Engineer: The target is an acylphosphatase from Bacteroidota: MKTVRLIIKGKVQGVFYRATAKDVADLTGVKGWVKNLPDNNVEITATATEETLQKFINWCKQGPPKARVDDVIVEELDLEEFNGFRIIR

The starting nanobody, numbered sequentially along its chain, is: EVQLVESGGGLVQAGGSLRLFCAASGFRVSDYLIAWLRQAPGKRREWVALILHPGNDMYADSVKDRFTISRDNAKNTVSLQMNSLKPEDTAIYFCARLFYGRAELWGQGTQVTVSS

Backbone model:
């Protein structure tokens, strides 16, 4: 189990990014949260096995159909436990 | 009016192949996240494969390199090519559309039985 922070850069707000990220996370067992940042990027904190996190990060690089993902910055954090995956407003 | 219908299941010997189809009506498959899941007897439903875009496919480790998910926008279908089947792959297979934090739409499923 690892915890990562992701910063998703691009045209990623207003394109169902957060809702779709929650769908993928709930389906695959990723726990944590997602929120919109003031700078028009998206931030995710995610906890899962290394294998699941890599798959989740790969999806984050693509995003939902209407998104344009320019970059995903990944930072490993100290392990943190979460109850499910939540959209933070 | 909004539906997903699975087909293509059946009985196959281990090592064999099957192709499952998920036909969508009432929405375009290209606009949504579509996944295949399966449920073996006495077990919880588990995810199998997920497609968002061509070339952006995800697979459970148990099926990686054996199963391929694909999408046909003209026919409005998603399919699952299953190769090198094992008895452990025996399950009811469902396709699902994810909607706002939940997998709220899926079909009745199609049975896949793999004999040793």
């Amino acid at each position: 189990m690892k915890t990562v922070r992701l910063i998703i850069k691009g045209k990623v707000q207003g394109v169902f990014y957060r809702a779709t990220a929650k769908d993928v996370a709930d389906l695959t067992g990723v726990k944590g949260w997602v929120k919109n940042l003031p700078d028009n990027n998206v931030e995710i904190t995610a906890t899962a096995t290394e294998e699941t996190l890599q798959k989740f990060i790969n999806w984050c690089k693509q995003g939902p159909p209407k998104a344009r993902v320019d970059d995903v910055i990944v930072e490993e954090l100290d392990l943190e436990e979460f109850n499910g995956f939540r959209i933070i407003r | 009016e909004v539906q997903l219908v699975e087909s293509g299941g059946g009985l196959v010997q281990a090592g064999g192949s099957l192709r499952l189809f998920c036909a969508a009506s009432g929405f375009r498959v290209s606009d949504y996240l579509i996944a295949w899941l399966r449920q073996a007897p006495g077990k919880r439903r588990e995810w199998v494969a997920l497609i968002l875009h061509p070339g952006n496919d995800m697979y459970a480790d148990s099926v990686k390199d054996r199963f391929t998910i694909s999408r046909d926008n003209a026919k409005n279908t998603v399919s699952l090519q299953m190769n090198s089947l094992k008895p452990e792959d025996t399950a009811i297979y469902f396709c699902a559309r994810l909607f706002y934090g939940r997998a709220e739409l899926w079909g009745q499923g199609t049975q896949v039985t793999v004999s040793s």

Analyst: All structures and outcomes here are computed, with binding effects predicted from modelled interfaces rather than measured.

Engineer: What do L50E, H53L and N56L do together in the binder's CDR2?

Analyst: The mutant ranks worse than the start, and its placement is uncertain. Originally, L50 lies against the target's V24 and L27, H53 against its Q62 and P65, and N56 against Q62. A charge beside hydrophobic residues may be costly, but the three effects cannot be separated.

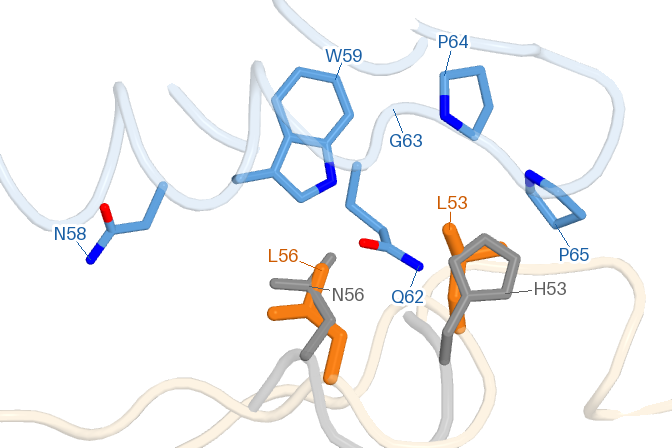
H53L and N56L near target Q62 and P65, overlaid on the earlier pose, with old side chains gray, new ones orange and target residues blue. In every panel, a dashed line is a polar contact in that particular model; the text goes by what most predictions agree on, which may be fewer bonds.

Engineer: And S30T and D31S in CDR1, with H53N and, in CDR3, Y100R?

Analyst: The modelled interface improves, making this the running best. R100 meets the target's F16, whereas tyrosine touched A19 and made a backbone hydrogen bond to D23. N53 keeps the contact with target Q62 but not P65, which S31 now grazes, and T30 makes no lasting contact. Binder N56 gains a hydrogen bond to the target's K55 backbone. No single replacement can take the credit.

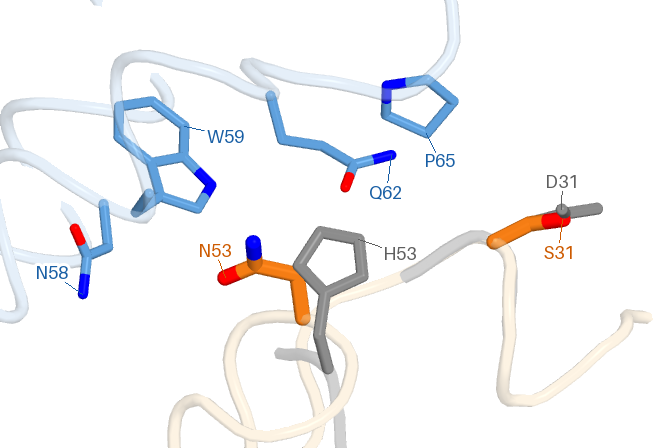
H53N and D31S near target Q62 and P65, with the old binder overlaid on the new pose.

Engineer: What about adding A35W, N53S, N56L and D57Y?

Analyst: Predicted binding is much weaker, with no reliable placement. Binder N56 and D57 both hydrogen-bonded to target K55, N53 touched Q62, and A35 skimmed L27. Leucine cannot make asparagine's side-chain bond, and tryptophan may crowd position 35, but the cause is unresolved.

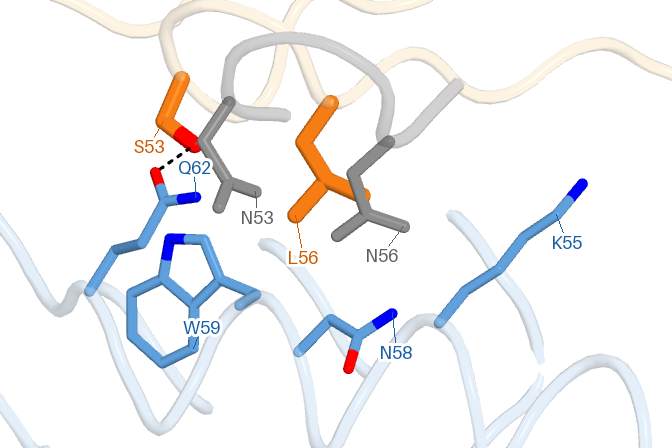
N56L and N53S beside target K55, N58, W59 and Q62.

Engineer: How do S31N, L33Q, N53Q and R100F fare?

Analyst: They rank far worse, and the model cannot settle on a pose. The contacts of binder S31 with target P65, N53 with Q62 and R100 with F16 are all in play. L33 lightly touched the target's T20, V24 and W59, a mostly hydrophobic patch that may suit glutamine poorly.

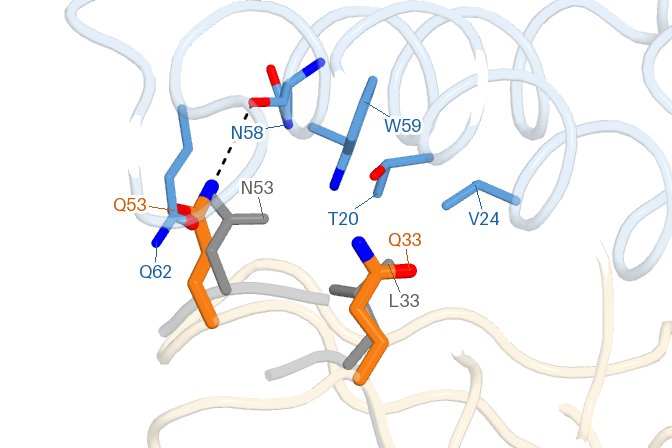
N53Q and L33Q with target T20, V24, W59 and Q62.

Engineer: What happens with L50F, L52R, R100S and R102H?

Analyst: The modelled interface deteriorates sharply, leaving no trustworthy pose. Binder L50 and L52 covered the target's L27 and W59, so extra bulk or charge could disturb that packing. R100's contact with target F16 and R102's backbone bond to D23 may also be affected.

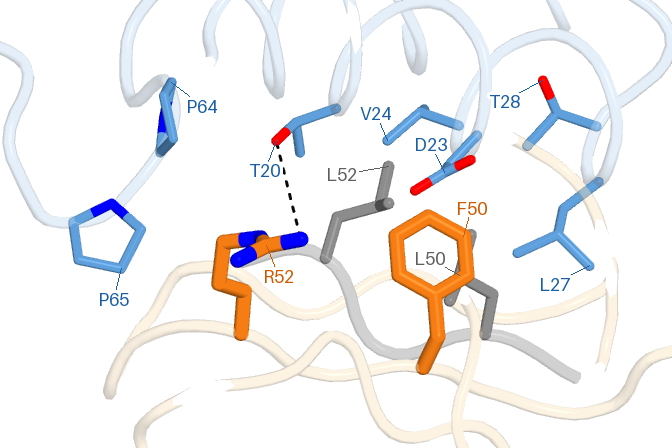
L50F and L52R near target V24, L27 and P64.

Engineer: And M58Q alone, in CDR2?

Analyst: It is a much poorer predicted binder, without a dependable placement. The methionine nestled against the target's helical T28, T52 and K55. Glutamine is similar in length, which suggests that methionine's nonpolar character is what matters.

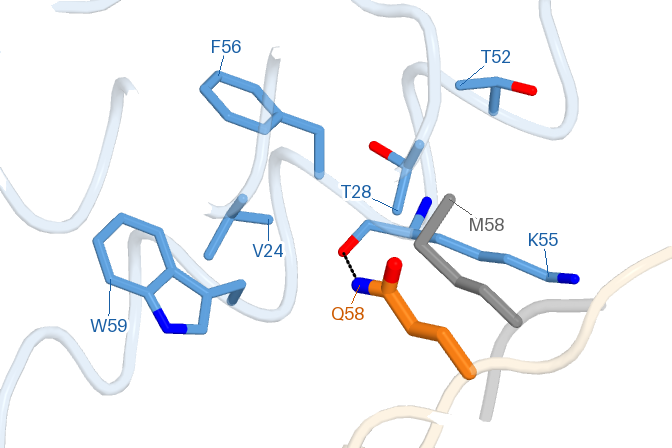
M58Q beside target T28, T52 and K55.

Engineer: What does L33P do in CDR1?

Analyst: Predicted binding is much stronger, and this becomes the running best. Leucine only brushed the target's T20, V24 and W59, while proline sits firmly against V24 and W59. Elsewhere, binder T30 gains a backbone hydrogen bond to target Q62, Y32 meets P65, and N53 bonds to the N58 backbone. The compact, rigid ring plausibly shapes the loop and lets its neighbours approach.

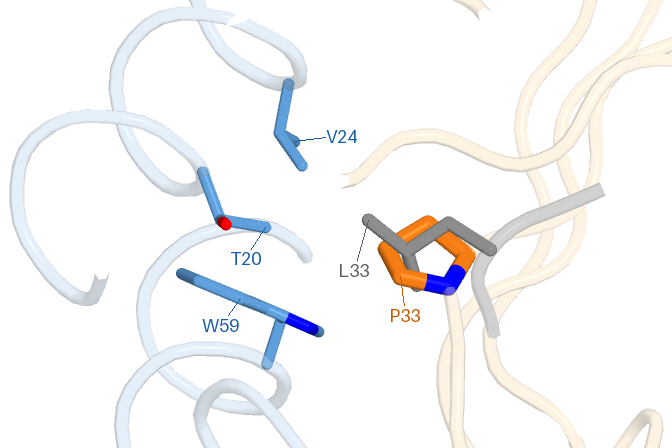
L33P facing target T20, V24 and W59.

Engineer: What about L50Y on that design?

Analyst: The mutant ranks far worse, and its pose is unresolved. Leucine rested against the target's L27, where a larger aromatic with a hydroxyl may not fit. That agrees with the earlier mutants carrying glutamate or phenylalanine here, though both had other replacements.

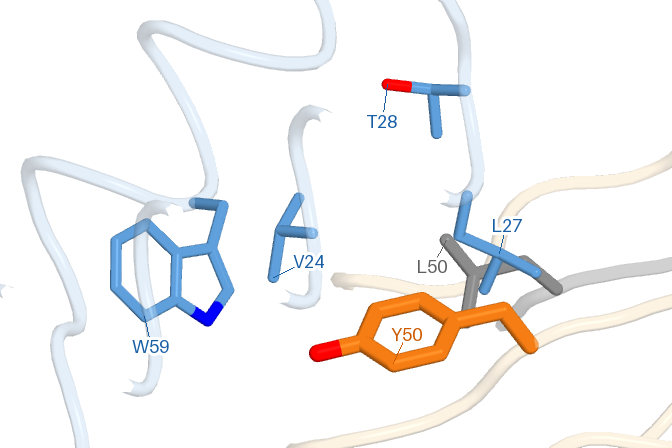
L50Y near target V24, L27 and T28.

Engineer: And S31D, N53W and D57T together?

Analyst: Predicted binding is far weaker, with no clear docking position. Binder N53 hydrogen-bonded to the target's Q62 and N58 backbone, D57 bonded through its backbone to K55, and S31 grazed Q62 and P65. Any of the replacements could unsettle this polar network.

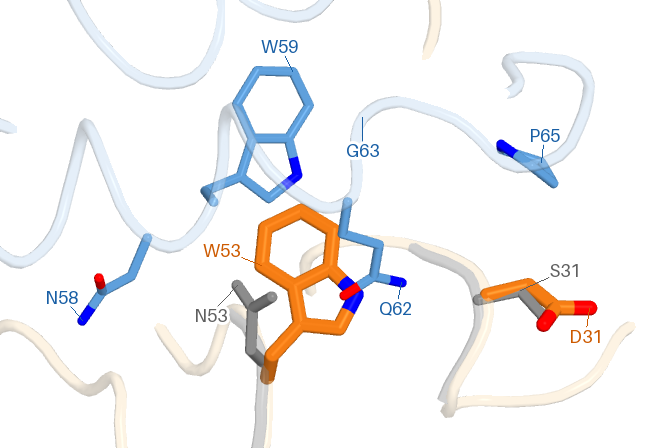
N53W and S31D near target N58, Q62 and P65, overlaid on the earlier pose.

Engineer: How does R100V fare?

Analyst: The modelled interface deteriorates greatly. Valine still touches target F16 but lacks arginine's backbone bond to T20. Binder F99 loses F16, G101 its bond to D23, and P33 its contact with W59. Binder L98 gains target L27, but E104 comes near the like-charged D23. A short, branched residue seems to shift CDR3 unfavorably.

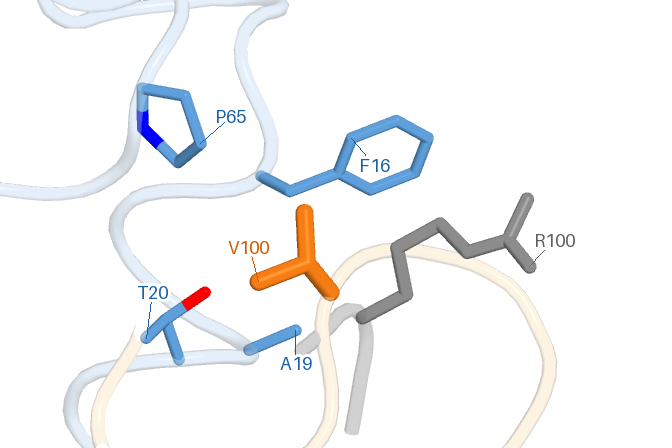
R100V beside target F16, A19 and T20.

Engineer: What of P33E, R100E, G101H and R102K?

Analyst: This is a far poorer predicted binder, and it cannot be placed reliably. Binder P33 lay against target V24 and W59, R100 engaged F16 and T20, and G101 and R102 made backbone bonds to D23. Charging the hydrophobic contact or enlarging the glycine could each be responsible.

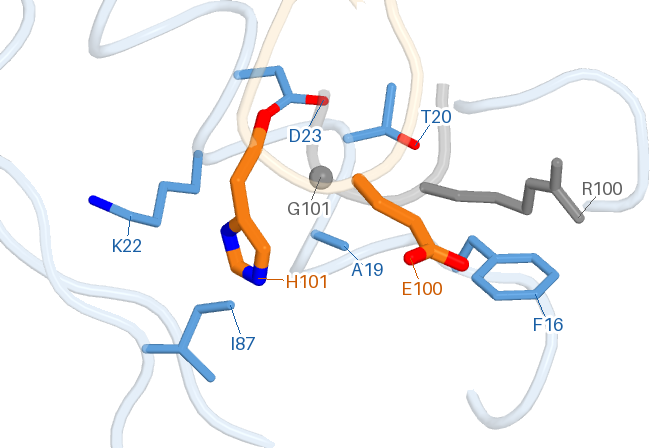
R100E and G101H near target F16, T20 and D23.

Engineer: And T30S, G55D, F99Q and R100H?

Analyst: They rank much worse. Q99 keeps the backbone bond to target D23 but loses phenylalanine's packing against F16 and P64. H100 only skims the target's F16, A19 and D23, without the T20 bond. S30 loses the bond to target Q62, and binder position 55 stays out of contact. Reduced coverage of F16 may contribute.

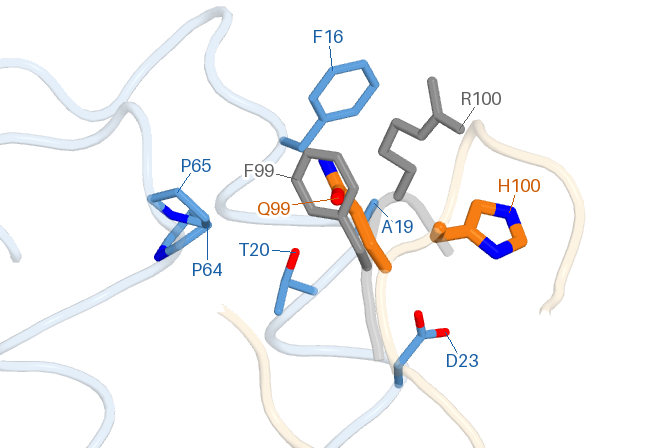
F99Q and R100H near target F16, D23 and P64.

Engineer: What does D57T do by itself?

Analyst: Predicted binding is much weaker. Threonine keeps the backbone bond to target K55, but binder N53 loses its bond to the N58 backbone. Aspartate may help shape CDR2, though the contacts hardly explain so large a drop.

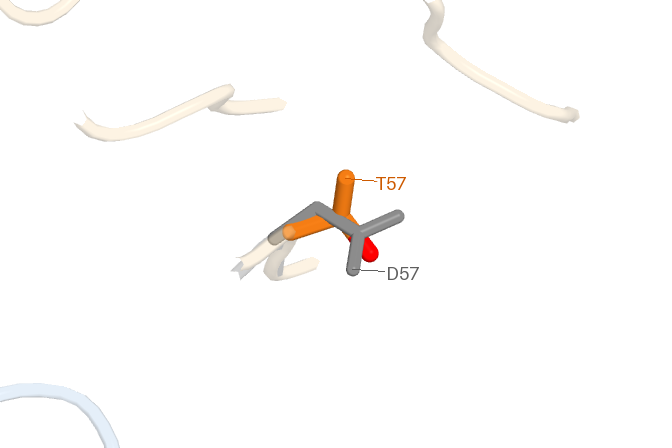
D57T, with no target residue close enough to be drawn.

Engineer: And N53W by itself?

Analyst: It ranks far worse, with no credible pose. Asparagine's small amide bonded to both the target's Q62 and its N58 backbone. Tryptophan probably cannot reproduce that geometry and may be too bulky.

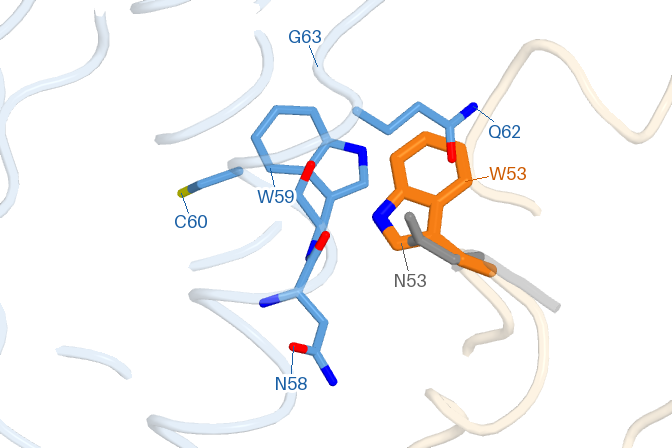
N53W near target N58 and Q62, overlaid on the earlier pose.

Engineer: What about G55D alone, in CDR2?

Analyst: The ranking is about the same, so the running best stays. Neither residue makes lasting contact with the target. This suggests the other replacements drove the decline when G55D accompanied T30S, F99Q and R100H.

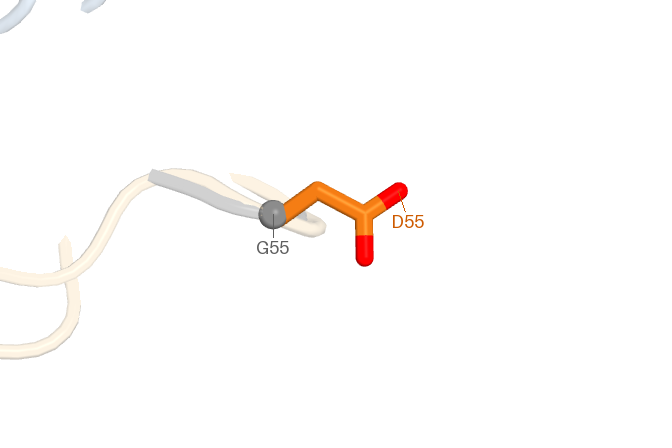
G55D, with no target residue near enough to show.

Engineer: How does R100E do alone?

Analyst: The modelled interface deteriorates. Glutamate still touches target F16, but the backbone bond to T20 goes, as does binder T30's bond to target Q62. Charge reversal cannot be the whole explanation, since neutral valine fares even worse.

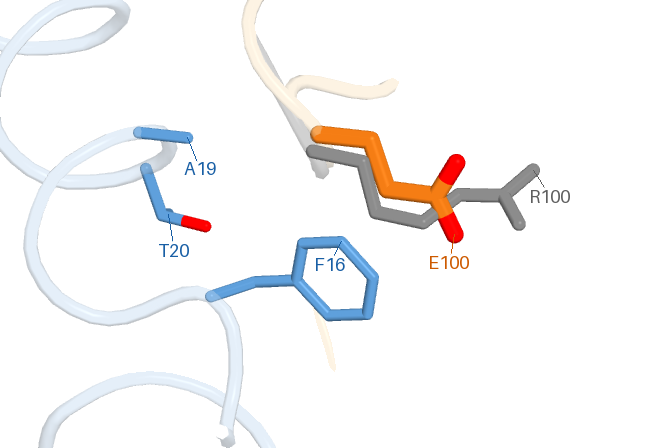
R100E beside target F16, A19 and T20.

Engineer: And R100F alone?

Analyst: It is a much poorer predicted binder. The ring meets target F16, but the T20 bond disappears, along with binder T30's bond to Q62 and P33's contact with W59. Touching F16 is apparently insufficient, and arginine's long, flexible chain may let both loops seat properly.

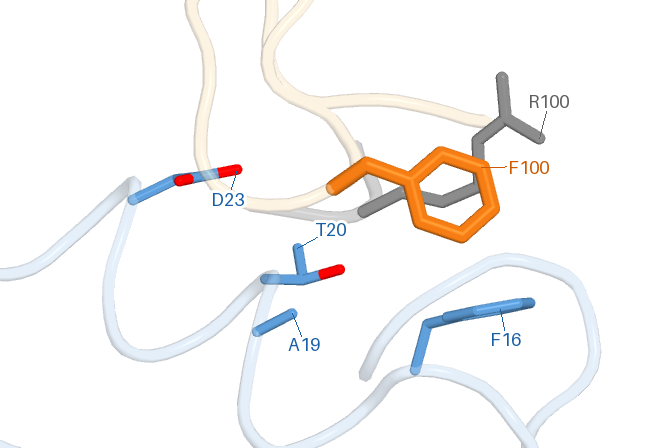
R100F beside target F16, T20 and D23.

Engineer: What happens with S31D, F99Q, R100Y and E104P?

Analyst: The mutant ranks far worse. Y100 touches target F16 and T20, with a backbone bond to D23 instead of T20. Q99 merely grazes target D23, giving up F16 and P64, while D31 brushes P65 and position 104 stays clear. Binder T30, Y32 and P33 lose the target's Q62, P65 and V24 respectively, so the loosening reaches CDR1.

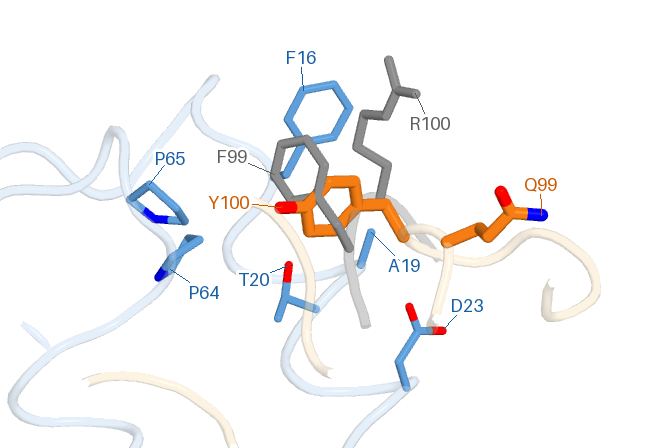
R100Y and F99Q near target F16, T20, D23 and P64.

Engineer: And P54E, G55D and R102F?

Analyst: Predicted binding is stronger, giving a new running best. F102 keeps the backbone bond to target D23 and adds packing against D23 and L27, while binder L52 gains target K55. E54 and D55, like their predecessors, make no lasting contact. The new aromatic packing is a plausible cause, and G55D alone was neutral, but R102F is not separated from P54E.

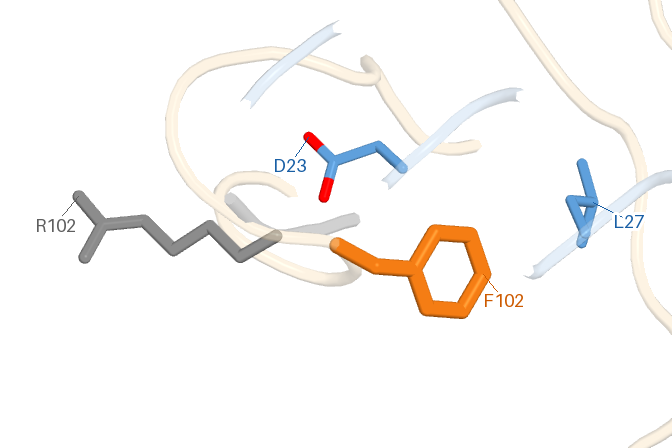
R102F beside target D23 and L27.

Engineer: Which design comes out best overall?

Analyst: That last mutant, which ranks far better than the start and has a confidently modelled interface. It carries S30T, D31S, L33P, H53N, P54E, G55D, Y100R and R102F: EVQLVESGGGLVQAGGSLRLFCAASGFRVTSYPIAWLRQAPGKRREWVALILNEDNDMYADSVKDRFTISRDNAKNTVSLQMNSLKPEDTAIYFCARLFRGFAELWGQGTQVTVSS

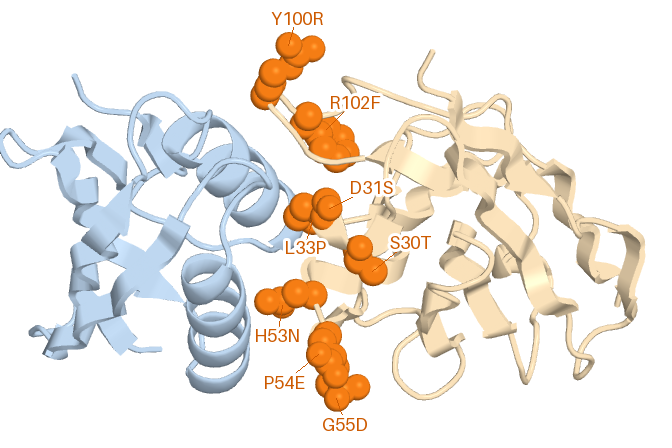
The final complex, with the target pale blue, the binder pale orange and side chains that differ from the start as orange spheres.

Engineer: What does this target want from a binder?

Analyst: The predictions favor well-fitted nonpolar side chains on its helices: P33 against the target's V24 and W59, L50 against L27, and M58 against T28, T52 and K55. Binder W47, L52, L98 and F102 extend that surface, and F99 covers the target's F16, P64 and P65, though none of these five is tested alone.

Around that core, they favor a small amide at binder position 53 to bond with target N58 and Q62, and keeping N56 and D57, which bond to K55. In CDR3, they prefer arginine at 100, with the loop's backbone bonded to the target's T20 and D23. Binder positions 54 and 55 appear to tolerate acidic residues.

They disfavor large aromatics at binder positions 50 and 53, glutamine at 58, threonine at 57, and valine, glutamate or phenylalanine at 100. Keeping a residue's own contact is not enough when its replacement costs contacts elsewhere.